# Side-chain swaps in a nanobody designed against a bacterial MORN repeat protein

The starting design is a 122-residue nanobody modelled across the strands and neighbouring loops of a bacterial MORN repeat protein. All structures and changes in binding described here come from computation, with no experimental confirmation.

Target: MSTNELKFCSGNYHDGSKKFTGTYIDGIQNGKHYNRRVGVWKFWYINGKMKFEGLYKYGKLVSKKCWNSDGEVINCDLLDITRSDEEIIFKDES

Starting nanobody: EVQLQASGGGLVQAGGSLRLSCAASGSLSDDPIMAWYRQSPGKERELVAKSLGEVTVYADSVKGRFTISNDAAKNTVDLQMNSLKPEDTAVYYCNAEFRVDRGYSVKIQDVWGQGTQVTVSS

Predicted complex (target, then binder):
């Protein structure tokens, strides 16, 4: 049995300020959830400045833009954002 | 404040087509989830279709017959309904879910339009 649903998710820093927001497909196969990022994902530094903005298609990052904490555009390879964000958002819930 | 207005309902013979349109007044954030739901007499409201950009989800009962589409420039979401059946008779509602960024925090808001009646006669 599979069921697909589009859902928002978000997270905050310990002081309640925004950390990330995005959307995903919540798919279920054989009773287990298999979530894949879709749409625009945004991450911020704790100071409120944008850190990362990426477009996902079914889990695949297809375009991206990154900033340092001063608001300057930088090469995304300087951020370890994709690995950390995947661990934070799609960690095993079992 | 965001408001949604649905239009395009009416009476149609089985096998016919209708196109519903939902217009948003006010500013939706980027990347909203737009949806159509329907409710038949005596039944619970059910999802018909959702879209987020090019990503779409359909109820099994409408796959291959209905198409949801967004037009970000016009701030609208449409539902093209083909091969209509009497079972599609319902009040159709549009829905938007979107982010509201208030600088410090981001919240998800959910708004509904007024219903539009679709009646499919056999």
């Amino acid at each position: 049995m599979s069921t697909n649903e589009l859902k928002f998710c978000s997270g905050n820093y310990h002081d309640g300020s925004k950390k990330f927001t995005g959307t995903y497909i919540d798919g279920i196969q054989n009773g287990k959830h298999y979530n894949r990022r879709v749409g625009v994902w945004k991450f911020w530094y704790i100071n409120g400045k944008m850190k990362f903005e990426g477009l996902y298609k079914y889990g695949k990052l297809v375009s991206k833009k990154c900033w340092n904490s001063d608001g300057e555009v930088i090469n995304c390879d300087l951020l370890d954002i994709t690995r950390s964000d995947e661990e934070i958002i799609f960690k095993d819930e079992s | 404040e965001v408001q949604l207005q649905a239009s395009g309902g009416g009476l149609v013979q089985a096998g016919g087509s209708l196109r519903l349109s939902c217009a948003a007044s006010g500013s939706l954030s980027d990347d909203p989830i737009m949806a159509w739901y329907r409710q038949s007499p005596g039944k619970e409201r059910e999802l018909v279709a959702k879209s987020l950009g090019e990503v779409t989800v359909y109820a099994d009962s409408v796959k291959g017959r209905f198409t949801i589409s967004n037009d970000a420039a016009k701030n609208t979401v449409d539902l093209q309904m083909n091969s209509l059946k009497p079972e599609d008779t319902a009040v159709y509602y549009c829905n938007a879910e979107f982010r509201v960024d208030r600088g410090y925090s981001v919240k998800i808001q959910d708004v509904w339009g007024q219903g539009t009646q679709v009646t499919v006669s056999s």

Numbering is sequential along each chain and follows no antibody scheme. In CDR1, D30 forms a salt bridge with target K42, D31 hydrogen-bonds to the target V40 backbone, and I33 rests on target L6, F8 and T23. CDR2 covers target L6, I25 and V38, with E54 pairing with target K57. CDR3 runs across target F8 to the loop spanning D15 to K18.

Each round makes swaps in the best nanobody so far, called the incumbent.

## Round 1

With D31→Y, L52→D, R99→W and V106→D, predicted affinity decreases sharply. The variant has no reliable pose. Both D31 and R99 had hydrogen-bonded to the target V40 backbone, while L52 and V106 made nonpolar contacts. Bulky rings and new charges could disturb these, but their effects cannot be separated.

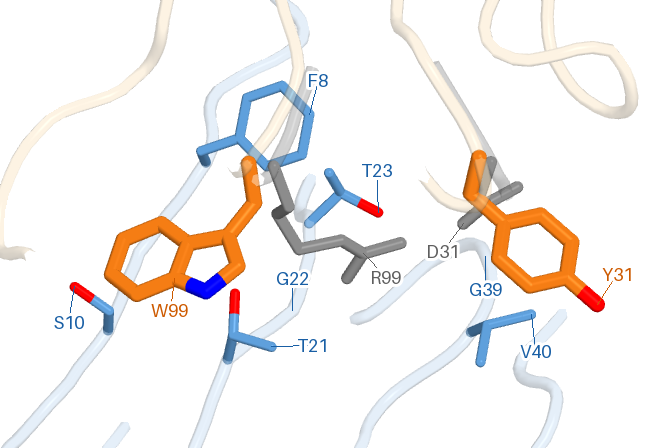
D31→Y and R99→W overlaid on the earlier pose near target F8, T23 and V40, with old side chains gray, new ones orange and target residues blue. These views use one predicted model apiece and draw its polar contacts as dashes; the text counts only contacts that most of the models share.

## Round 2

Predicted binding is greatly reduced by D30→N, D31→N, R99→F and I108→V. D30 gives up the charge that paired with target K42, and I108, which lay against target F8, is shortened. Either might matter, but the model settles on no pose that could show it.

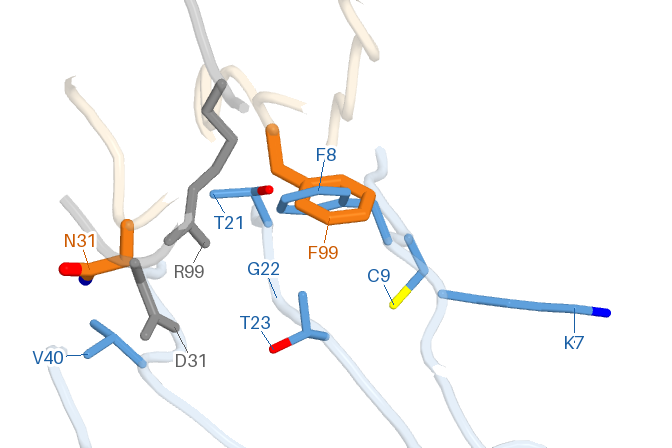
R99→F and D31→N overlaid on the earlier pose near target F8, T23 and V40.

## Round 3

D31→G, I33→L, F98→V and I108→Y bring a large decrease in predicted affinity. Placement becomes uncertain. Glycine removes the side chain that met target V40, and the other swaps all alter residues around target F8, possibly spoiling the fit there.

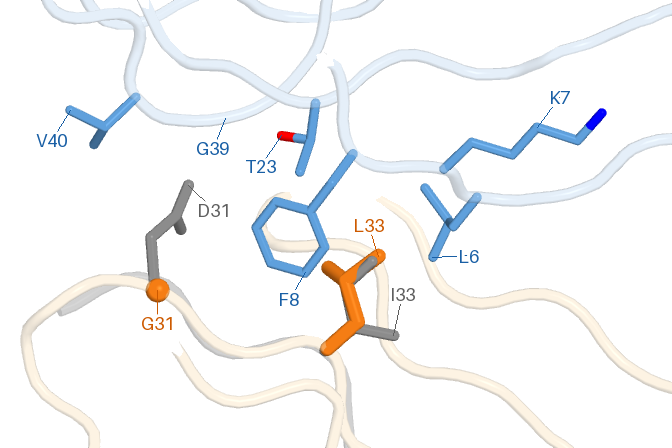
I33→L and D31→G overlaid on the earlier pose near target L6, F8 and V40.

## Round 4

The swaps are I33→L, F98→L, D101→A and S105→R, and predicted binding is reduced. No dependable pose emerges. Alanine cannot keep D101's salt bridge to target K18, and arginine adds positive charge near that lysine, a plausible source of repulsion.

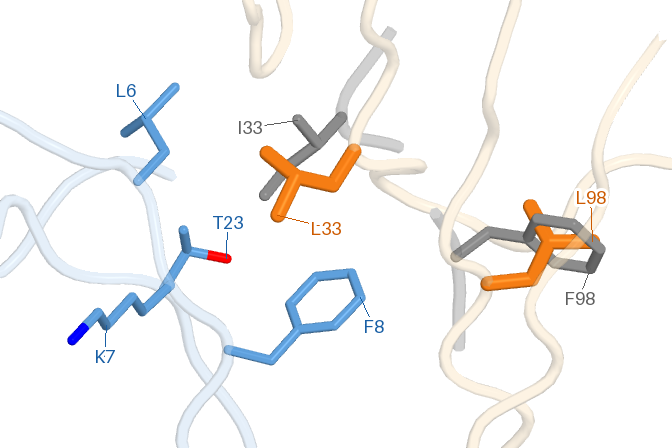
I33→L and F98→L near target L6, F8 and T23.

## Round 5

Predicted affinity increases with V57→I and E97→R, and this variant becomes the incumbent. V57 reached only target N4, whereas the larger isoleucine also covers E5 and L6, which may explain the gain. Position 97 stays against target F8 despite its reversed charge. Meanwhile, R99 moves its hydrogen bond from the backbone of target V40 to that of G22.

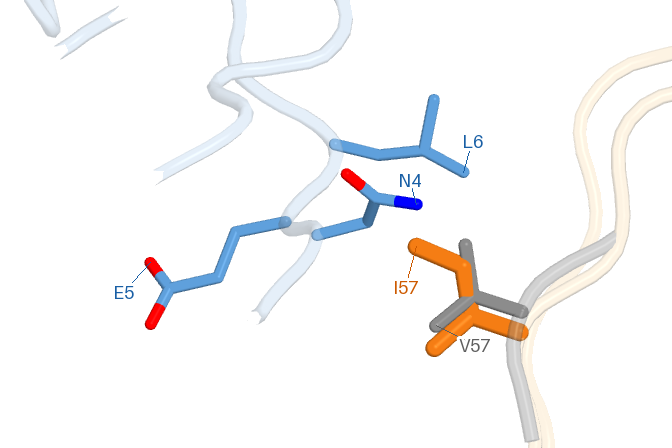
V57→I beside target N4, E5 and L6.

## Round 6

After R99→F and G103→R, predicted binding is much reduced. Phenylalanine cannot make R99's hydrogen bond to target G22, and arginine restricts a flexible glycine whose backbone bonded to target K18. Without a trustworthy pose, the cause remains open.

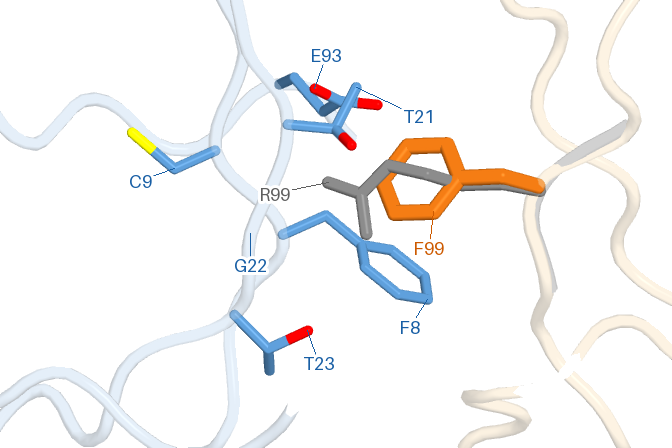
R99→F overlaid on the earlier pose near target F8, T21 and G22.

## Round 7

I57→E with R97→E decreases predicted affinity. E57 gains a hydrogen bond to the target L6 backbone but loses isoleucine's packing on that residue, and puts an acid beside target E5. Position 97 still contacts target F8. The site at 57 may prefer a nonpolar group, although the charge reversal at 97 could also contribute.

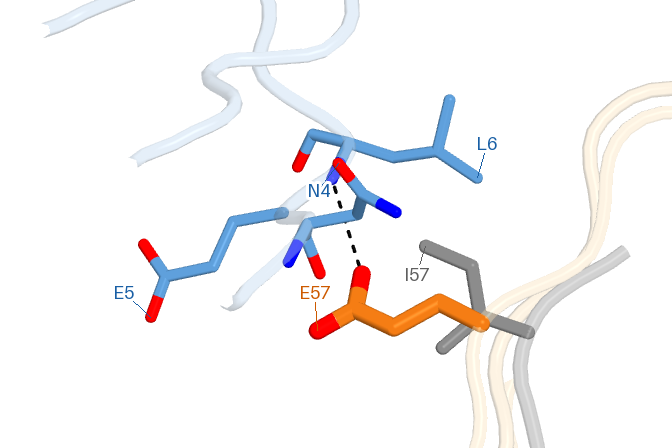
I57→E beside target N4, E5 and L6.

## Round 8

For D31→S, L52→P, R97→F and Y104→T, predicted affinity decreases steeply. The binding mode is unresolved. Threonine is probably too short to copy Y104's hydrogen bond to the target D15 backbone, and proline may distort CDR2 where L52 met target L6, T23 and V38.

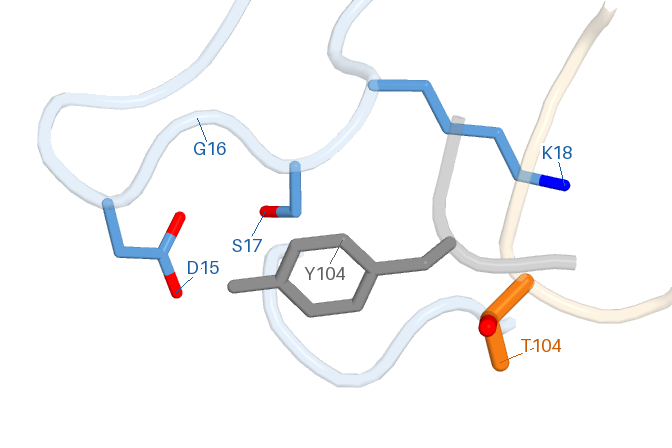
Y104→T overlaid on the earlier pose beside target D15 to K18.

## Round 9

D31→N and R99→F improve predicted binding, and both are carried forward. N31 keeps the hydrogen bond to the target V40 backbone and adds one to T23, as suits an amide that both donates and accepts. F99 gives up arginine's hydrogen bond but spreads over target F8, S10, T21 and G22. The same pair featured in round 2, and F99 in round 6, so their value evidently depends on the surrounding residues.

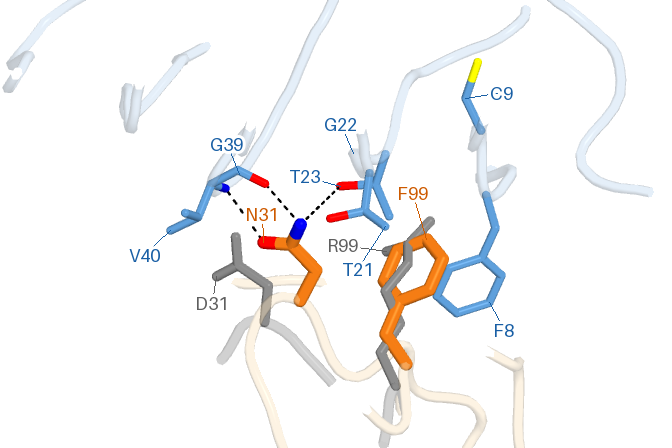
R99→F and D31→N near target F8, G22, T23 and V40.

## Round 10

A large decrease in predicted affinity follows E54→D and R97→H. The model cannot place this variant with confidence. Aspartate may fall short of target K57, which E54 reached, while histidine offers target F8 a shorter, mostly neutral side chain.

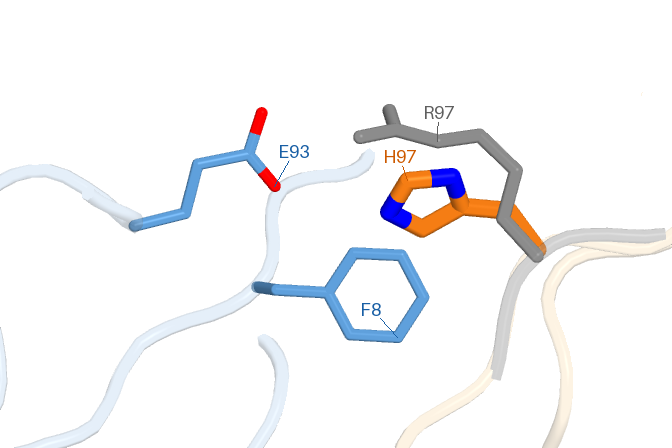
R97→H overlaid on the earlier pose near target F8 and E93.

## Round 11

With V100→I and G103→R, predicted binding is strongly reduced. The pose shifts, and neither new residue holds a lasting contact. The backbone bonds from binder positions 103 and 104 to target K18 disappear, as does F99's contact with target S10, suggesting that this CDR3 sequence seats poorly.

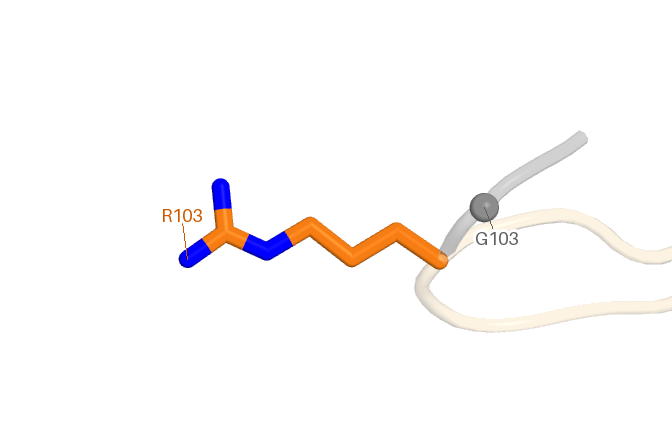
G103→R with the old binder overlaid on the new pose and no target residue close enough to draw.

## Round 12

L52→I and V55→Q cause predicted affinity to decrease substantially. No convincing pose is found. V55 had nestled among target L6, I25, V38 and Y58, a hydrophobic patch likely to disfavor glutamine. Isoleucine's different branching may also upset L52's fit on target L6 and T23.

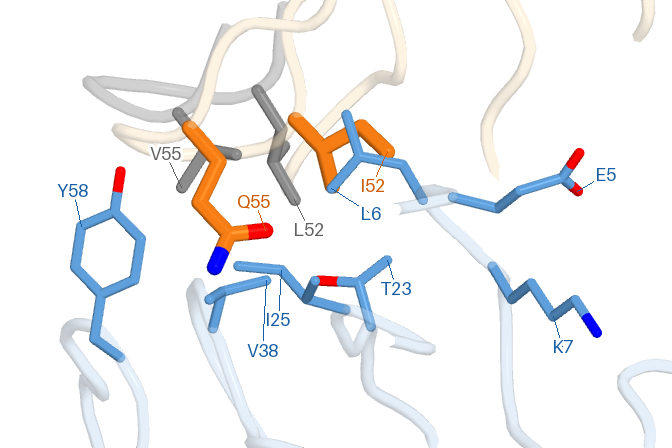
V55→Q and L52→I overlaid on the earlier pose near target L6, I25, V38 and Y58.

## Round 13

Predicted binding is heavily reduced with S51→N and G103→T. S51 only grazed target L6, while G103 made a backbone hydrogen bond to target K18. Branched threonine might strain the loop, but there is no firm pose to support this.

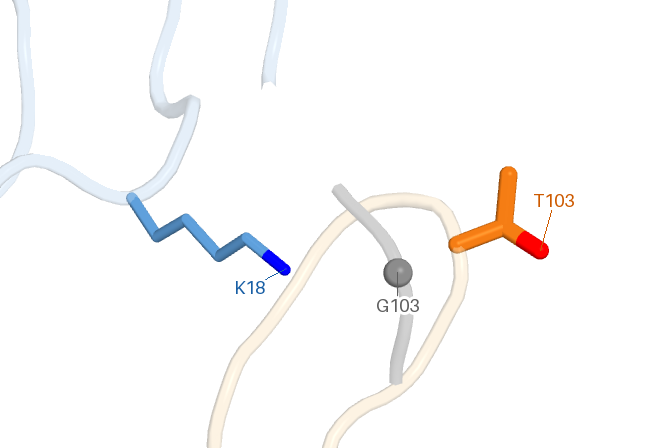
G103→T overlaid on the earlier pose beside target K18.

## Round 14

Combining I33→K with L52→I greatly decreases predicted affinity. The complex is again poorly defined. Lysine brings a charge to the spot where I33 lay on hydrophobic target L6 and F8, which is probably costly. L52→I, shared with round 12, may contribute too.

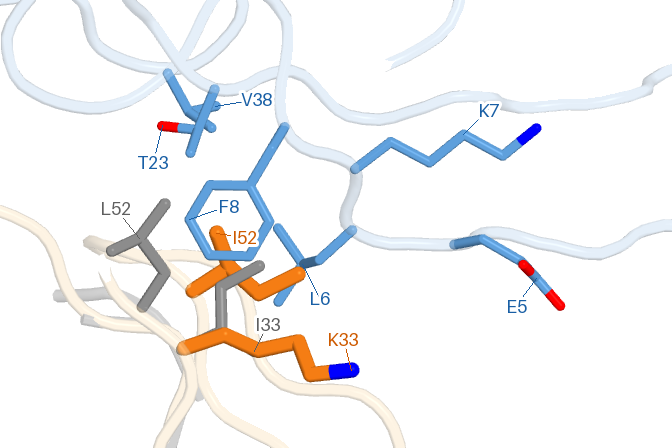
I33→K and L52→I overlaid on the earlier pose near target L6, F8 and T23.

## Round 15

With G53→L, G103→R, V106→P and I108→V, predicted affinity increases, giving a new incumbent. R103 retains a backbone bond to target K18, hydrogen-bonds to the target I46 backbone and lies against G48. P106 adds target S10 to valine's contacts with K18 and T21. V108 keeps target F8 but loses E93, and L53 only brushes the target. E54 trades its salt bridge for packing on target K57 and Y58.

Proline might shape CDR3 so that R103 is accommodated better than in rounds 6 and 11, but no variant isolates this effect.

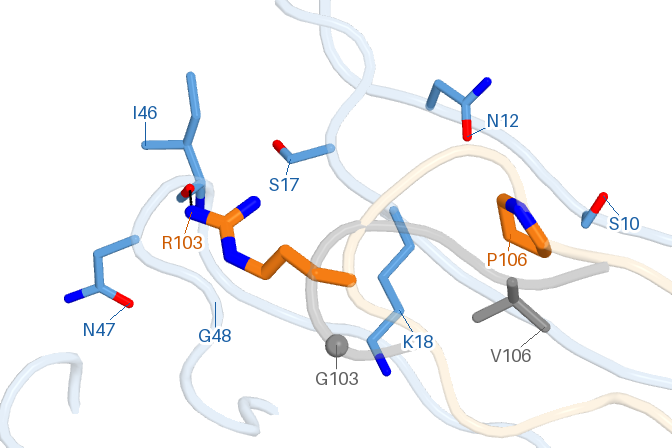
V106→P and G103→R near target S10, K18, I46 and G48.

## Round 16

L52→Y and R103→S leave predicted binding greatly reduced. Y52 makes more contacts than leucine, including hydrogen bonds to target T23 and the V40 backbone, but N31 loses its own bond to that backbone, perhaps through competition. S103 keeps only faint contact with target S17 and K18, losing I46 and G48. These losses appear to outweigh the gains, including E54's restored salt bridge.

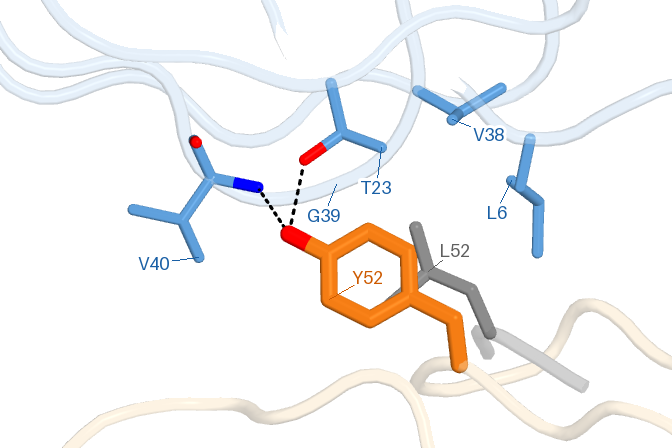
L52→Y near target L6, T23, V38 and V40.

## What the target wants from a binder

The round 15 variant is the best overall, with a confidently modelled interface and much higher predicted affinity than the start. It carries D31→N, G53→L, V57→I, E97→R, R99→F, G103→R, V106→P and I108→V.

Final nanobody: EVQLQASGGGLVQAGGSLRLSCAASGSLSDNPIMAWYRQSPGKERELVAKSLLEVTIYADSVKGRFTISNDAAKNTVDLQMNSLKPEDTAVYYCNARFFVDRRYSPKVQDVWGQGTQVTVSS

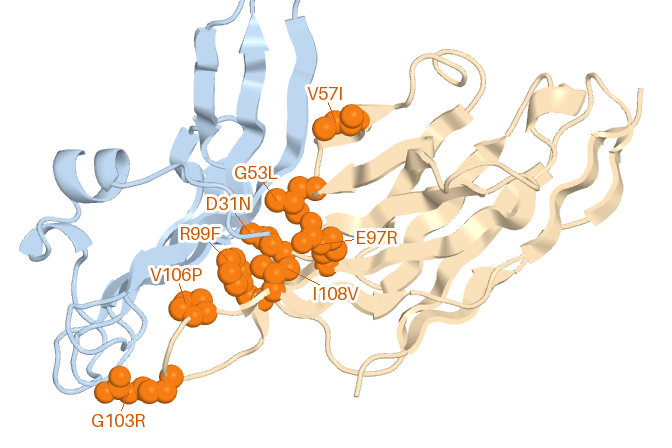
The final complex, with the target pale blue, the binder pale orange and side chains that differ from the start as orange spheres.

The predictions favor nonpolar cover for the target's strands. Binder I33, L52, V55 and I57 surround target L6, while I33, F99, V108 and R97 lie against target F8.

Around this core, they favor polar groups with specific partners: a small amide at binder 31 for target T23 and V40, and acids at 30 and 101 for target K42 and K18. In CDR3, R103 alongside P106 reaches target I46 and G48, and Y104 covers target G16 and S17.

They disfavor variants with charged or polar side chains at binder 33, 52, 55 or 57, or without the acids at 30 and 101. Because swaps always came in groups, these preferences are inferences, and a residue such as F99 or R103 can fare very differently with different neighbours.